Biochemist: The target is a bacterial thioesterase: MNINDTCEFDYIVEDKDLASLLPLKDGDAFPTVLATYRMIALMEIAASRLMIPLLKEGELSVGVNVNVIHSAPTLAGATIKVKATFIQMEGKLFAFDVEIIDKTGSAGKGTHTRAIINNEKLLAVAKKKGL

The starting minibinder is: RRYRERFGFSSKPMLLDMIDLLKKVNKALMKELAKKAKALLAKSADNARFSLELVEFEDGTKRAKVTDLNTGESVEVWYQ

Folding the sequences together gives this model.
């Protein structure tokens, strides 16, 4: 993977992506706009797609660090562009610039790092820890 | 336009690796796009950059398009 390799895709914000679905109990309240954690999930997807050609059989990428600012609200039904750009290796980690862009401009941006893991080995570690 | 995904690559190997990944979706598509892309890459500068664009239109037709960003020259395939 080369510096400045990019992935971007269009995404229509859905009701499932709204922060108003976050409450766990009465008194938890959040606005009816794109939730920050859903923005982060979309940014992870863009970065992960750029890594797919690097994955060997049985490998996946996983997120390690996220450092982003969610700077503008987005309503359900709005289209955003989700973008990841490969910046550099940080040891074994792949470092990306990530952004979402709506019709008014940038709505969130920052950095994200991902690692390649073997899925069966990762699950084996989790199973040894138990419930 | 129902869906668009676009990649930018700064190397010929990375572009070809992504095209090879598309064979999981359509083997005939991969062979045709790979042939056209190889012809395009043979003309391209060593430091050329490339885009790969995948589009699904409202009628369900799909397009994969490779562009040499240095020259603007492109090749494409259409599929269902």
């Amino acid at each position: 993977m080369n510096i400045n390799d990019t992935c971007e895709f269009d995404y229509i914000v859905e009701d499932k992506d709204l922060a108003s679905l976050l409450p766990l109990k009465d008194g938890d309240a959040f606005p009816t706009v794109l939730a920050t954690y859903r923005m982060i999930a979309l940014m992870e997807i863009a970065a992960s797609r750029l890594m797919i050609p690097l994955l060997k059989e049985g490998e996946l990428s996983v997120g390690v660090n996220v450092n982003v600012i969610h700077s503008a609200p987005t309503l359900a039904g709005a289209t955003i562009k989700v973008k990841a750009t490969f910046i550099q290796m940080e040891g074994k980690l792949f470092a990306f610039d990530v952004e979402i862009i709506d019709k008014t401009g940038s709505a969130g941006k920052g950095t994200h790092t991902r690692a390649i893991i073997n899925n069966e080995k990762l699950l084996a570690v989790a199973k040894k820890k138990g419930l | 336009r129902r869906y668009r995904e676009r990649f930018g690559f700064s190397s010929k190997p990375m572009l070809l690796d992504m095209i090879d990944l598309l064979k999981k979706v359509n083997k005939a598509l991969m062979k045709e796009l790979a042939k056209k892309a190889k012809a395009l890459l043979a003309k391209s500068a060593d430091n050329a950059r490339f885009s790969l664009e995948l589009v699904e239109f409202e009628d369900g037709t799909k397009r994969a398009k490779v562009t040499d960003l240095n020259t603007g020259e492109s090749v494409e395939v259409w599929y269902q």

Structural biologist: All structures and binding effects here are computed rather than measured.

Biochemist: What does G8T do to affinity? Binder G8, in the first strand, hydrogen-bonds to target T6 through its backbone.

Structural biologist: It raises predicted affinity greatly, and this design becomes the template. Threonine keeps the backbone pairing and adds a side-chain hydrogen bond to target T6. It also favors strand geometry more than flexible glycine does, which probably steadies the pairing.

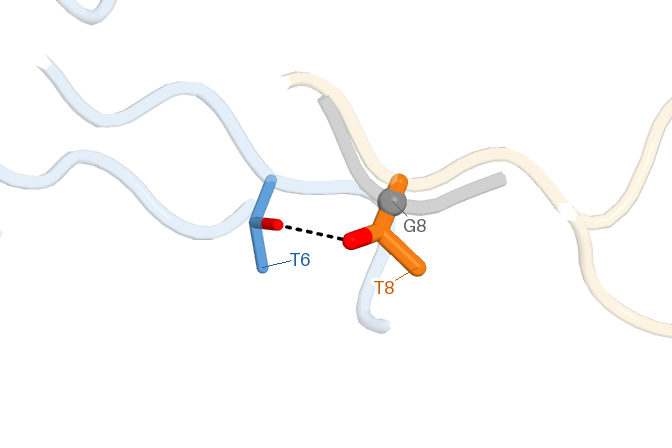
G8T beside target T6, with the old residue gray, the new one orange and the target blue. Each close-up shows one of several predicted models, with close polar atoms joined by dashes; a bond that most other predictions lack is treated as absent in the text.

Biochemist: Binder R49 reaches from a loop to hydrogen-bond with the backbone of target N4. Would R49Y hold on more firmly?

Structural biologist: No, about as firmly in the prediction, so the template stays. Tyrosine makes no lasting contact, suggesting that bond contributes little.

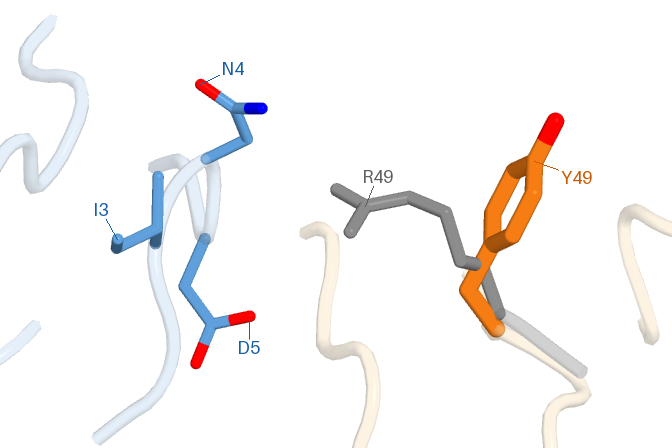
Binder R49Y near target I3, N4 and D5.

Biochemist: Binder E5, on the first strand, lies against target F9 and R49 and forms a salt bridge with the latter. Is E5D a downgrade?

Structural biologist: Yes, a predicted downgrade, so we keep glutamate. Aspartate preserves the salt bridge, and binder S10 gains a hydrogen bond to target D5, but the packing against both target residues disappears. Being one carbon shorter, aspartate probably cannot cover that surface.

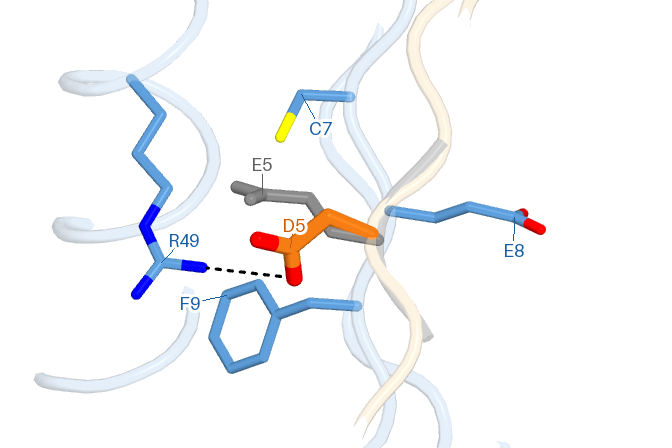
E5D with target C7, E8, F9 and R49.

Biochemist: Is F9D likely to strengthen binding? The binder's own F9, further along the strand, rests against target L50.

Structural biologist: No, predicted binding is far weaker, and phenylalanine stays. The design has no reliable placement on the target, so its contacts are unknown. Trading an aromatic ring for a charge beside a greasy leucine is plausibly costly.

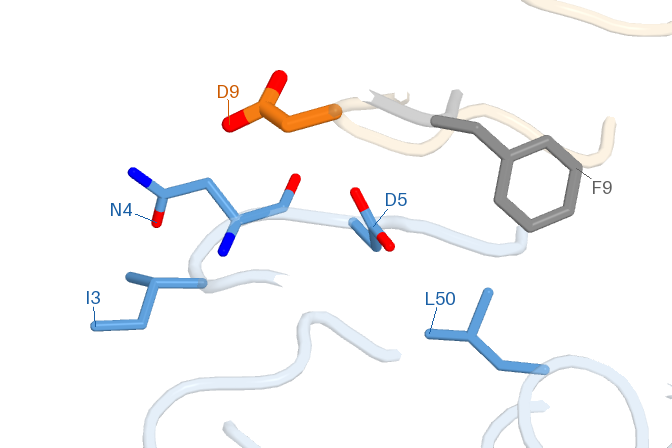
F9D laid onto the earlier design's pose, with target I3, N4, D5 and L50.

Biochemist: Binder T8 bonds to target T6 through both backbone and side chain. If the template acquires T8Q, which way does binding move?

Structural biologist: It is predicted to stay flat, so threonine remains. Glutamine retains only the backbone pairing. That suggests the earlier gain owes more to replacing glycine than to threonine's extra hydrogen bond.

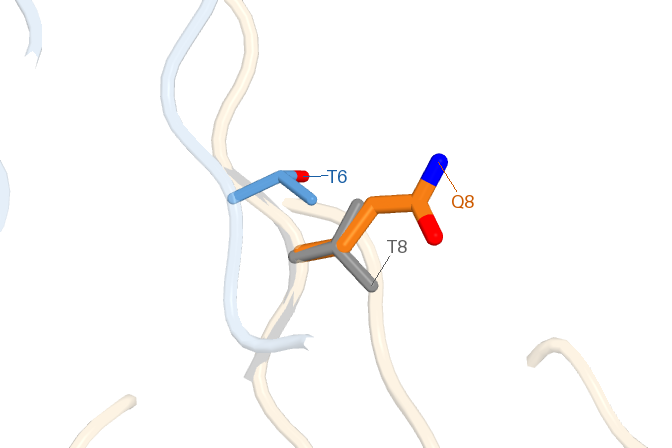
T8Q beside target T6.

Biochemist: Back to binder E5, with its packing against target F9 and R49 and its salt bridge. Is E5Y tighter or looser?

Structural biologist: Looser, as modelled, and it is dropped. Tyrosine still meets target F9 but loses both packing and charge pairing with target R49. Taken with aspartate, this suggests the position needs reach and negative charge together.

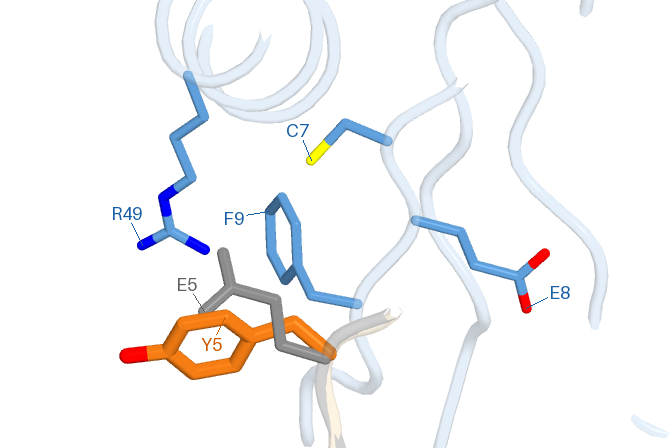
E5Y with target C7, E8, F9 and R49.

Biochemist: Binder L29, in the second helix, has no stable contact with the target. What does L29A do to affinity?

Structural biologist: It raises computed affinity, and the template takes it on. Alanine makes no stable contact either, so the contacts don't explain the gain. An effect on how the helix settles within the binder is possible.

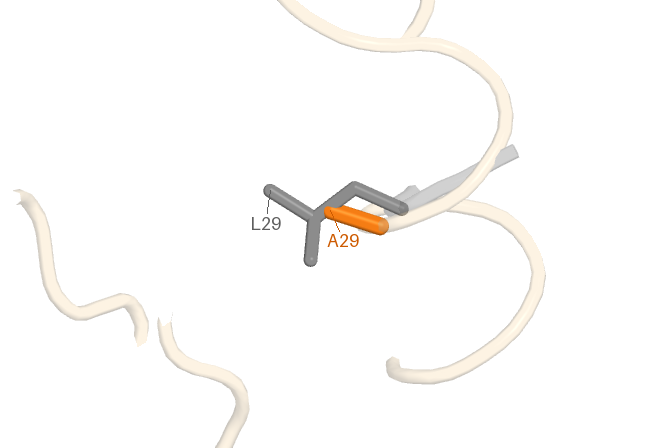
L29A, with no target residue close enough to draw.

Biochemist: Binder Y3, early in the first strand, hydrogen-bonds to target R49. Would Y3W grip more firmly?

Structural biologist: No, the expected grip is about the same, and tyrosine stays. Tryptophan lacks the hydroxyl and finds no consistent partner, so that hydrogen bond looks dispensable.

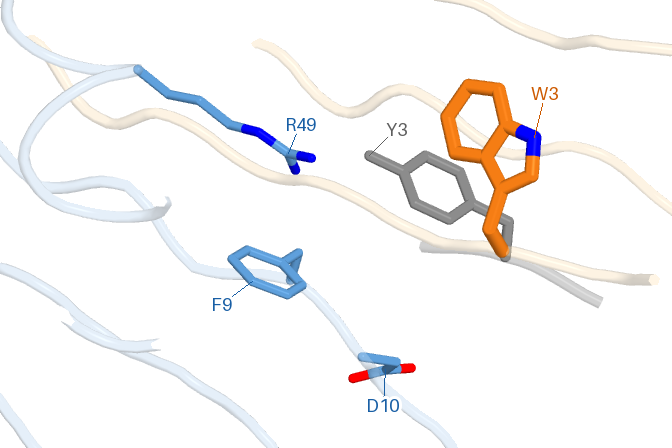
Y3W near target F9, D10 and R49.

Biochemist: R1, at the binder's tip, forms a salt bridge with target D10. Should R1A count as a downgrade?

Structural biologist: No, it is predicted to be a lateral move, and the template is unchanged. Alanine gives up the contact. A charge pair at a presumably mobile chain end may be worth little in water.

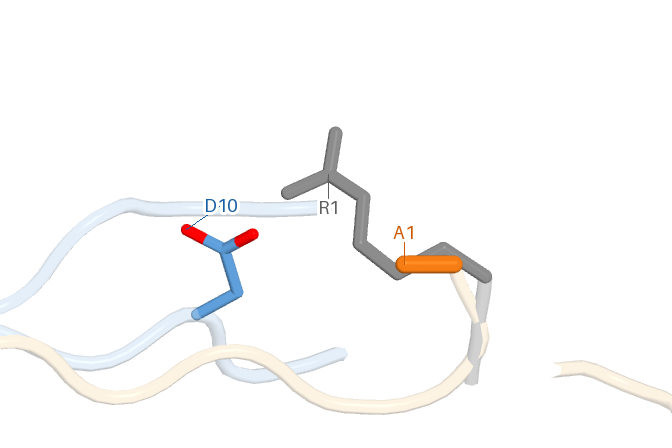
R1A beside target D10.

Biochemist: Binder F7 sits on the strand against target C7 and R49, while S10, in the following loop, hydrogen-bonds to target N2 and D5. Is F7K+S10Y likely to strengthen binding?

Structural biologist: No, it weakens predicted binding sharply, and neither substitution is kept. No trustworthy bound arrangement emerges. Lysine may be repelled by target R49, or tyrosine may crowd the loop, but this design cannot separate those effects.

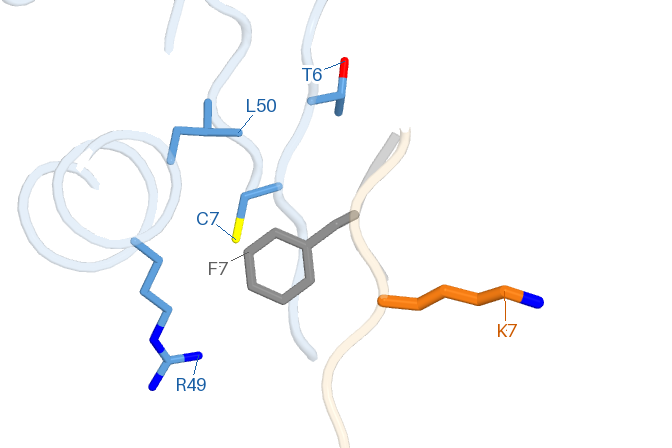
The F7K substitution with target T6, C7, R49 and L50.

Biochemist: In the binder's first helix, D17 grazes target P53, and L21 leans on target I52 and P53. Where would D17R+L21A move binding?

Structural biologist: Upward, by the prediction, and both substitutions enter the template. Arginine now lies against target P53, alanine only brushes target I52, and binder M18 gains contact with that isoleucine. The helix may seat better with its bulk redistributed, though neither substitution can take the credit alone.

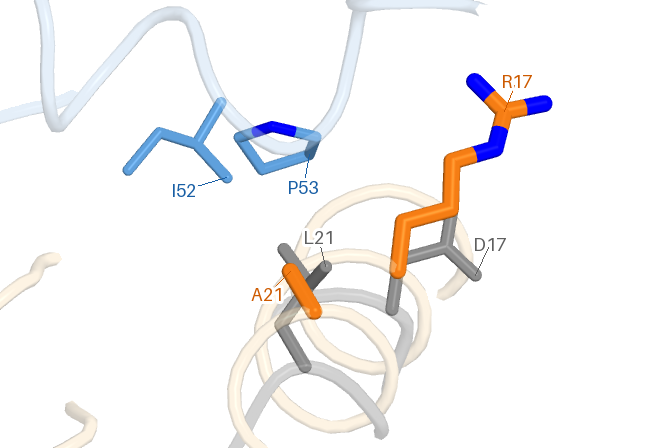
D17R+L21A with target I52 and P53.

Biochemist: Binder S10 hydrogen-bonds to target N2 and D5, and binder M18 covers target I52 and P53. Is S10N+M18S tighter or looser?

Structural biologist: Neither; modelled affinity roughly matches the template, which stays. Asparagine rests against target N2 and bonds to target D5 and the I3 backbone, while binder S11 gains a bond to target N2. Serine at 18 only skims target P53. Binder F7 and F9 also lose target L50, and binder M14 loses target M1. New polar contacts may offset the lost packing.

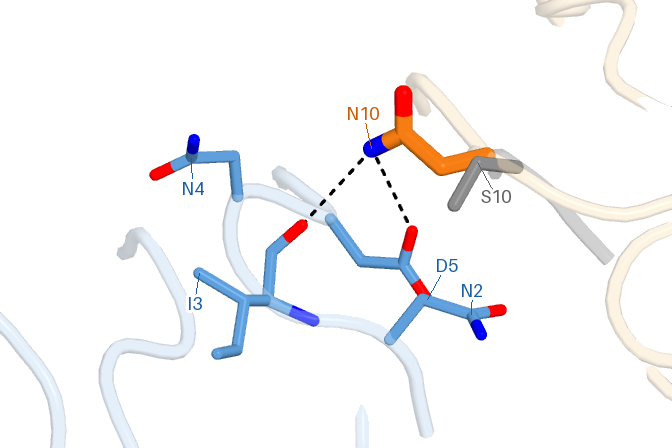
The S10N substitution with target N2, I3, N4 and D5.

Biochemist: Binder F7 now nestles against target C7, R49 and L50. What does F7Y do to affinity?

Structural biologist: It leaves predicted affinity essentially alone, so phenylalanine remains. Tyrosine touches the same residues, suggesting that the ring does the work and the hydroxyl is simply tolerated.

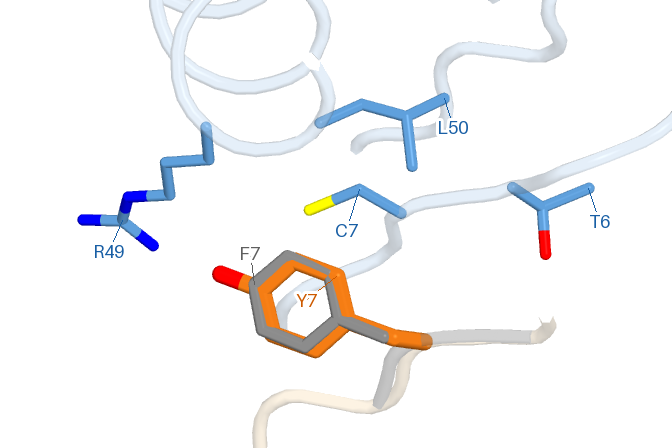
F7Y with target T6, C7, R49 and L50.

Biochemist: Binder R6 pairs its strand backbone with that of target E8. Would R6K hold more firmly?

Structural biologist: No, the computed hold is much as before, and arginine stays. Lysine makes the same backbone bond, which probably depends little on which long, positive side chain is attached.

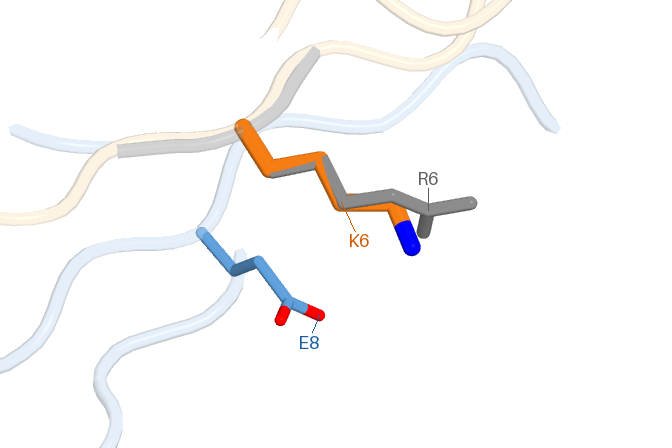
R6K beside target E8.

Biochemist: Binder V25, in the first helix, has no persistent target contact. Is V25E a downgrade?

Structural biologist: No, a sideways step in the prediction, and it is not carried forward. Glutamate doesn't engage the target either, which may be why its charge is tolerated.

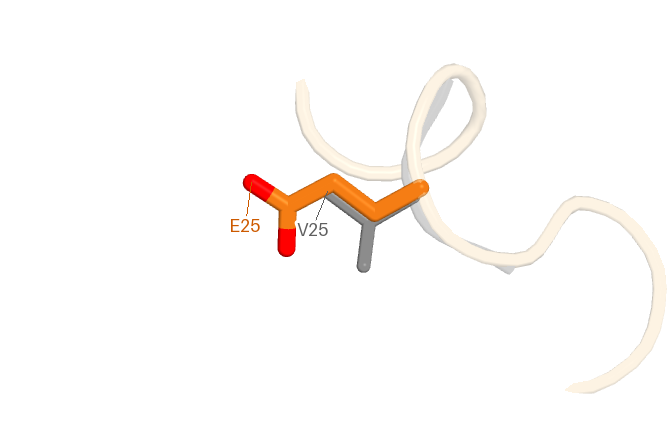
V25E, with no target residue near enough to show.

Biochemist: Is F7P likely to strengthen binding? It replaces the binder ring lying against target C7, R49 and L50.

Structural biologist: No, predicted binding falls steeply, and the template stands. Proline touches only target C7. Binder T8 also loses its side-chain bond to target T6, and binder F9 loses its packing against target D5 and L50. Besides removing the aromatic surface, proline probably distorts the strand and displaces its neighbors.

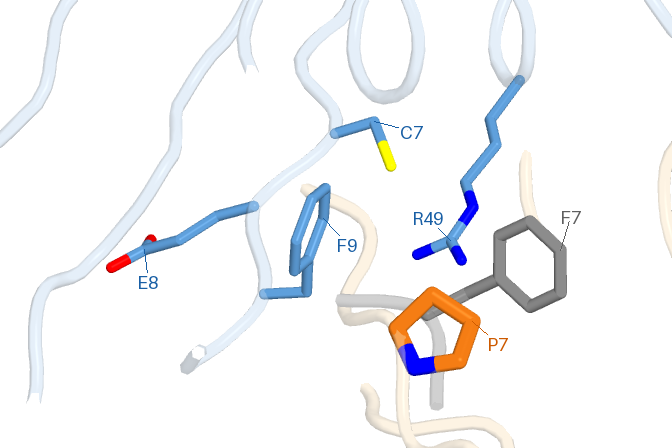
F7P with the old binder laid onto the new pose, showing target C7, E8, F9 and R49.

Biochemist: Which design ranks best overall?

Structural biologist: The one carrying G8T+D17R+L21A+L29A, which has a confidently modelled interface and is predicted to bind far better than the start: RRYRERFTFSSKPMLLRMIDALKKVNKAAMKELAKKAKALLAKSADNARFSLELVEFEDGTKRAKVTDLNTGESVEVWYQ

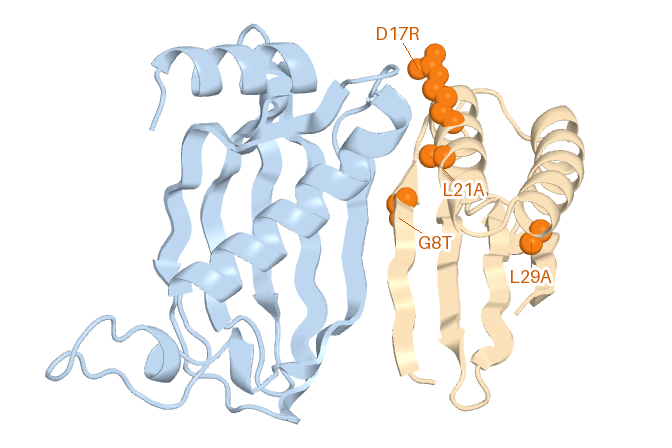
The whole final complex, with the target pale blue, the binder pale orange and the side chains of G8T+D17R+L21A+L29A as orange spheres.

Biochemist: So what does this target want from a binder?

Structural biologist: The predictions favor a regular strand whose positions 4, 6 and 8 pair backbone to backbone with target D10, E8 and T6. Binder position 8 does better with threonine or glutamine than with glycine. Position 5 favors glutamate, which both reaches target F9 and pairs with target R49. Position 7 suits phenylalanine or tyrosine against target C7, R49 and L50, and position 9 suits phenylalanine against target D5 and L50.

Beyond the strand, a small polar residue at binder position 10 bonds near the target's N terminus, while binder M14, R17 and M18 cover the helical patch of target I52, P53 and L54. Binder R17 and A21 are favored as a pair, and A29 is favored without a direct contact. The polar contacts of binder R1, Y3 and R49 each appear expendable.

The predictions argue against proline at binder position 7, aspartate at 9, the F7K+S10Y combination, and giving up either length or charge at position 5.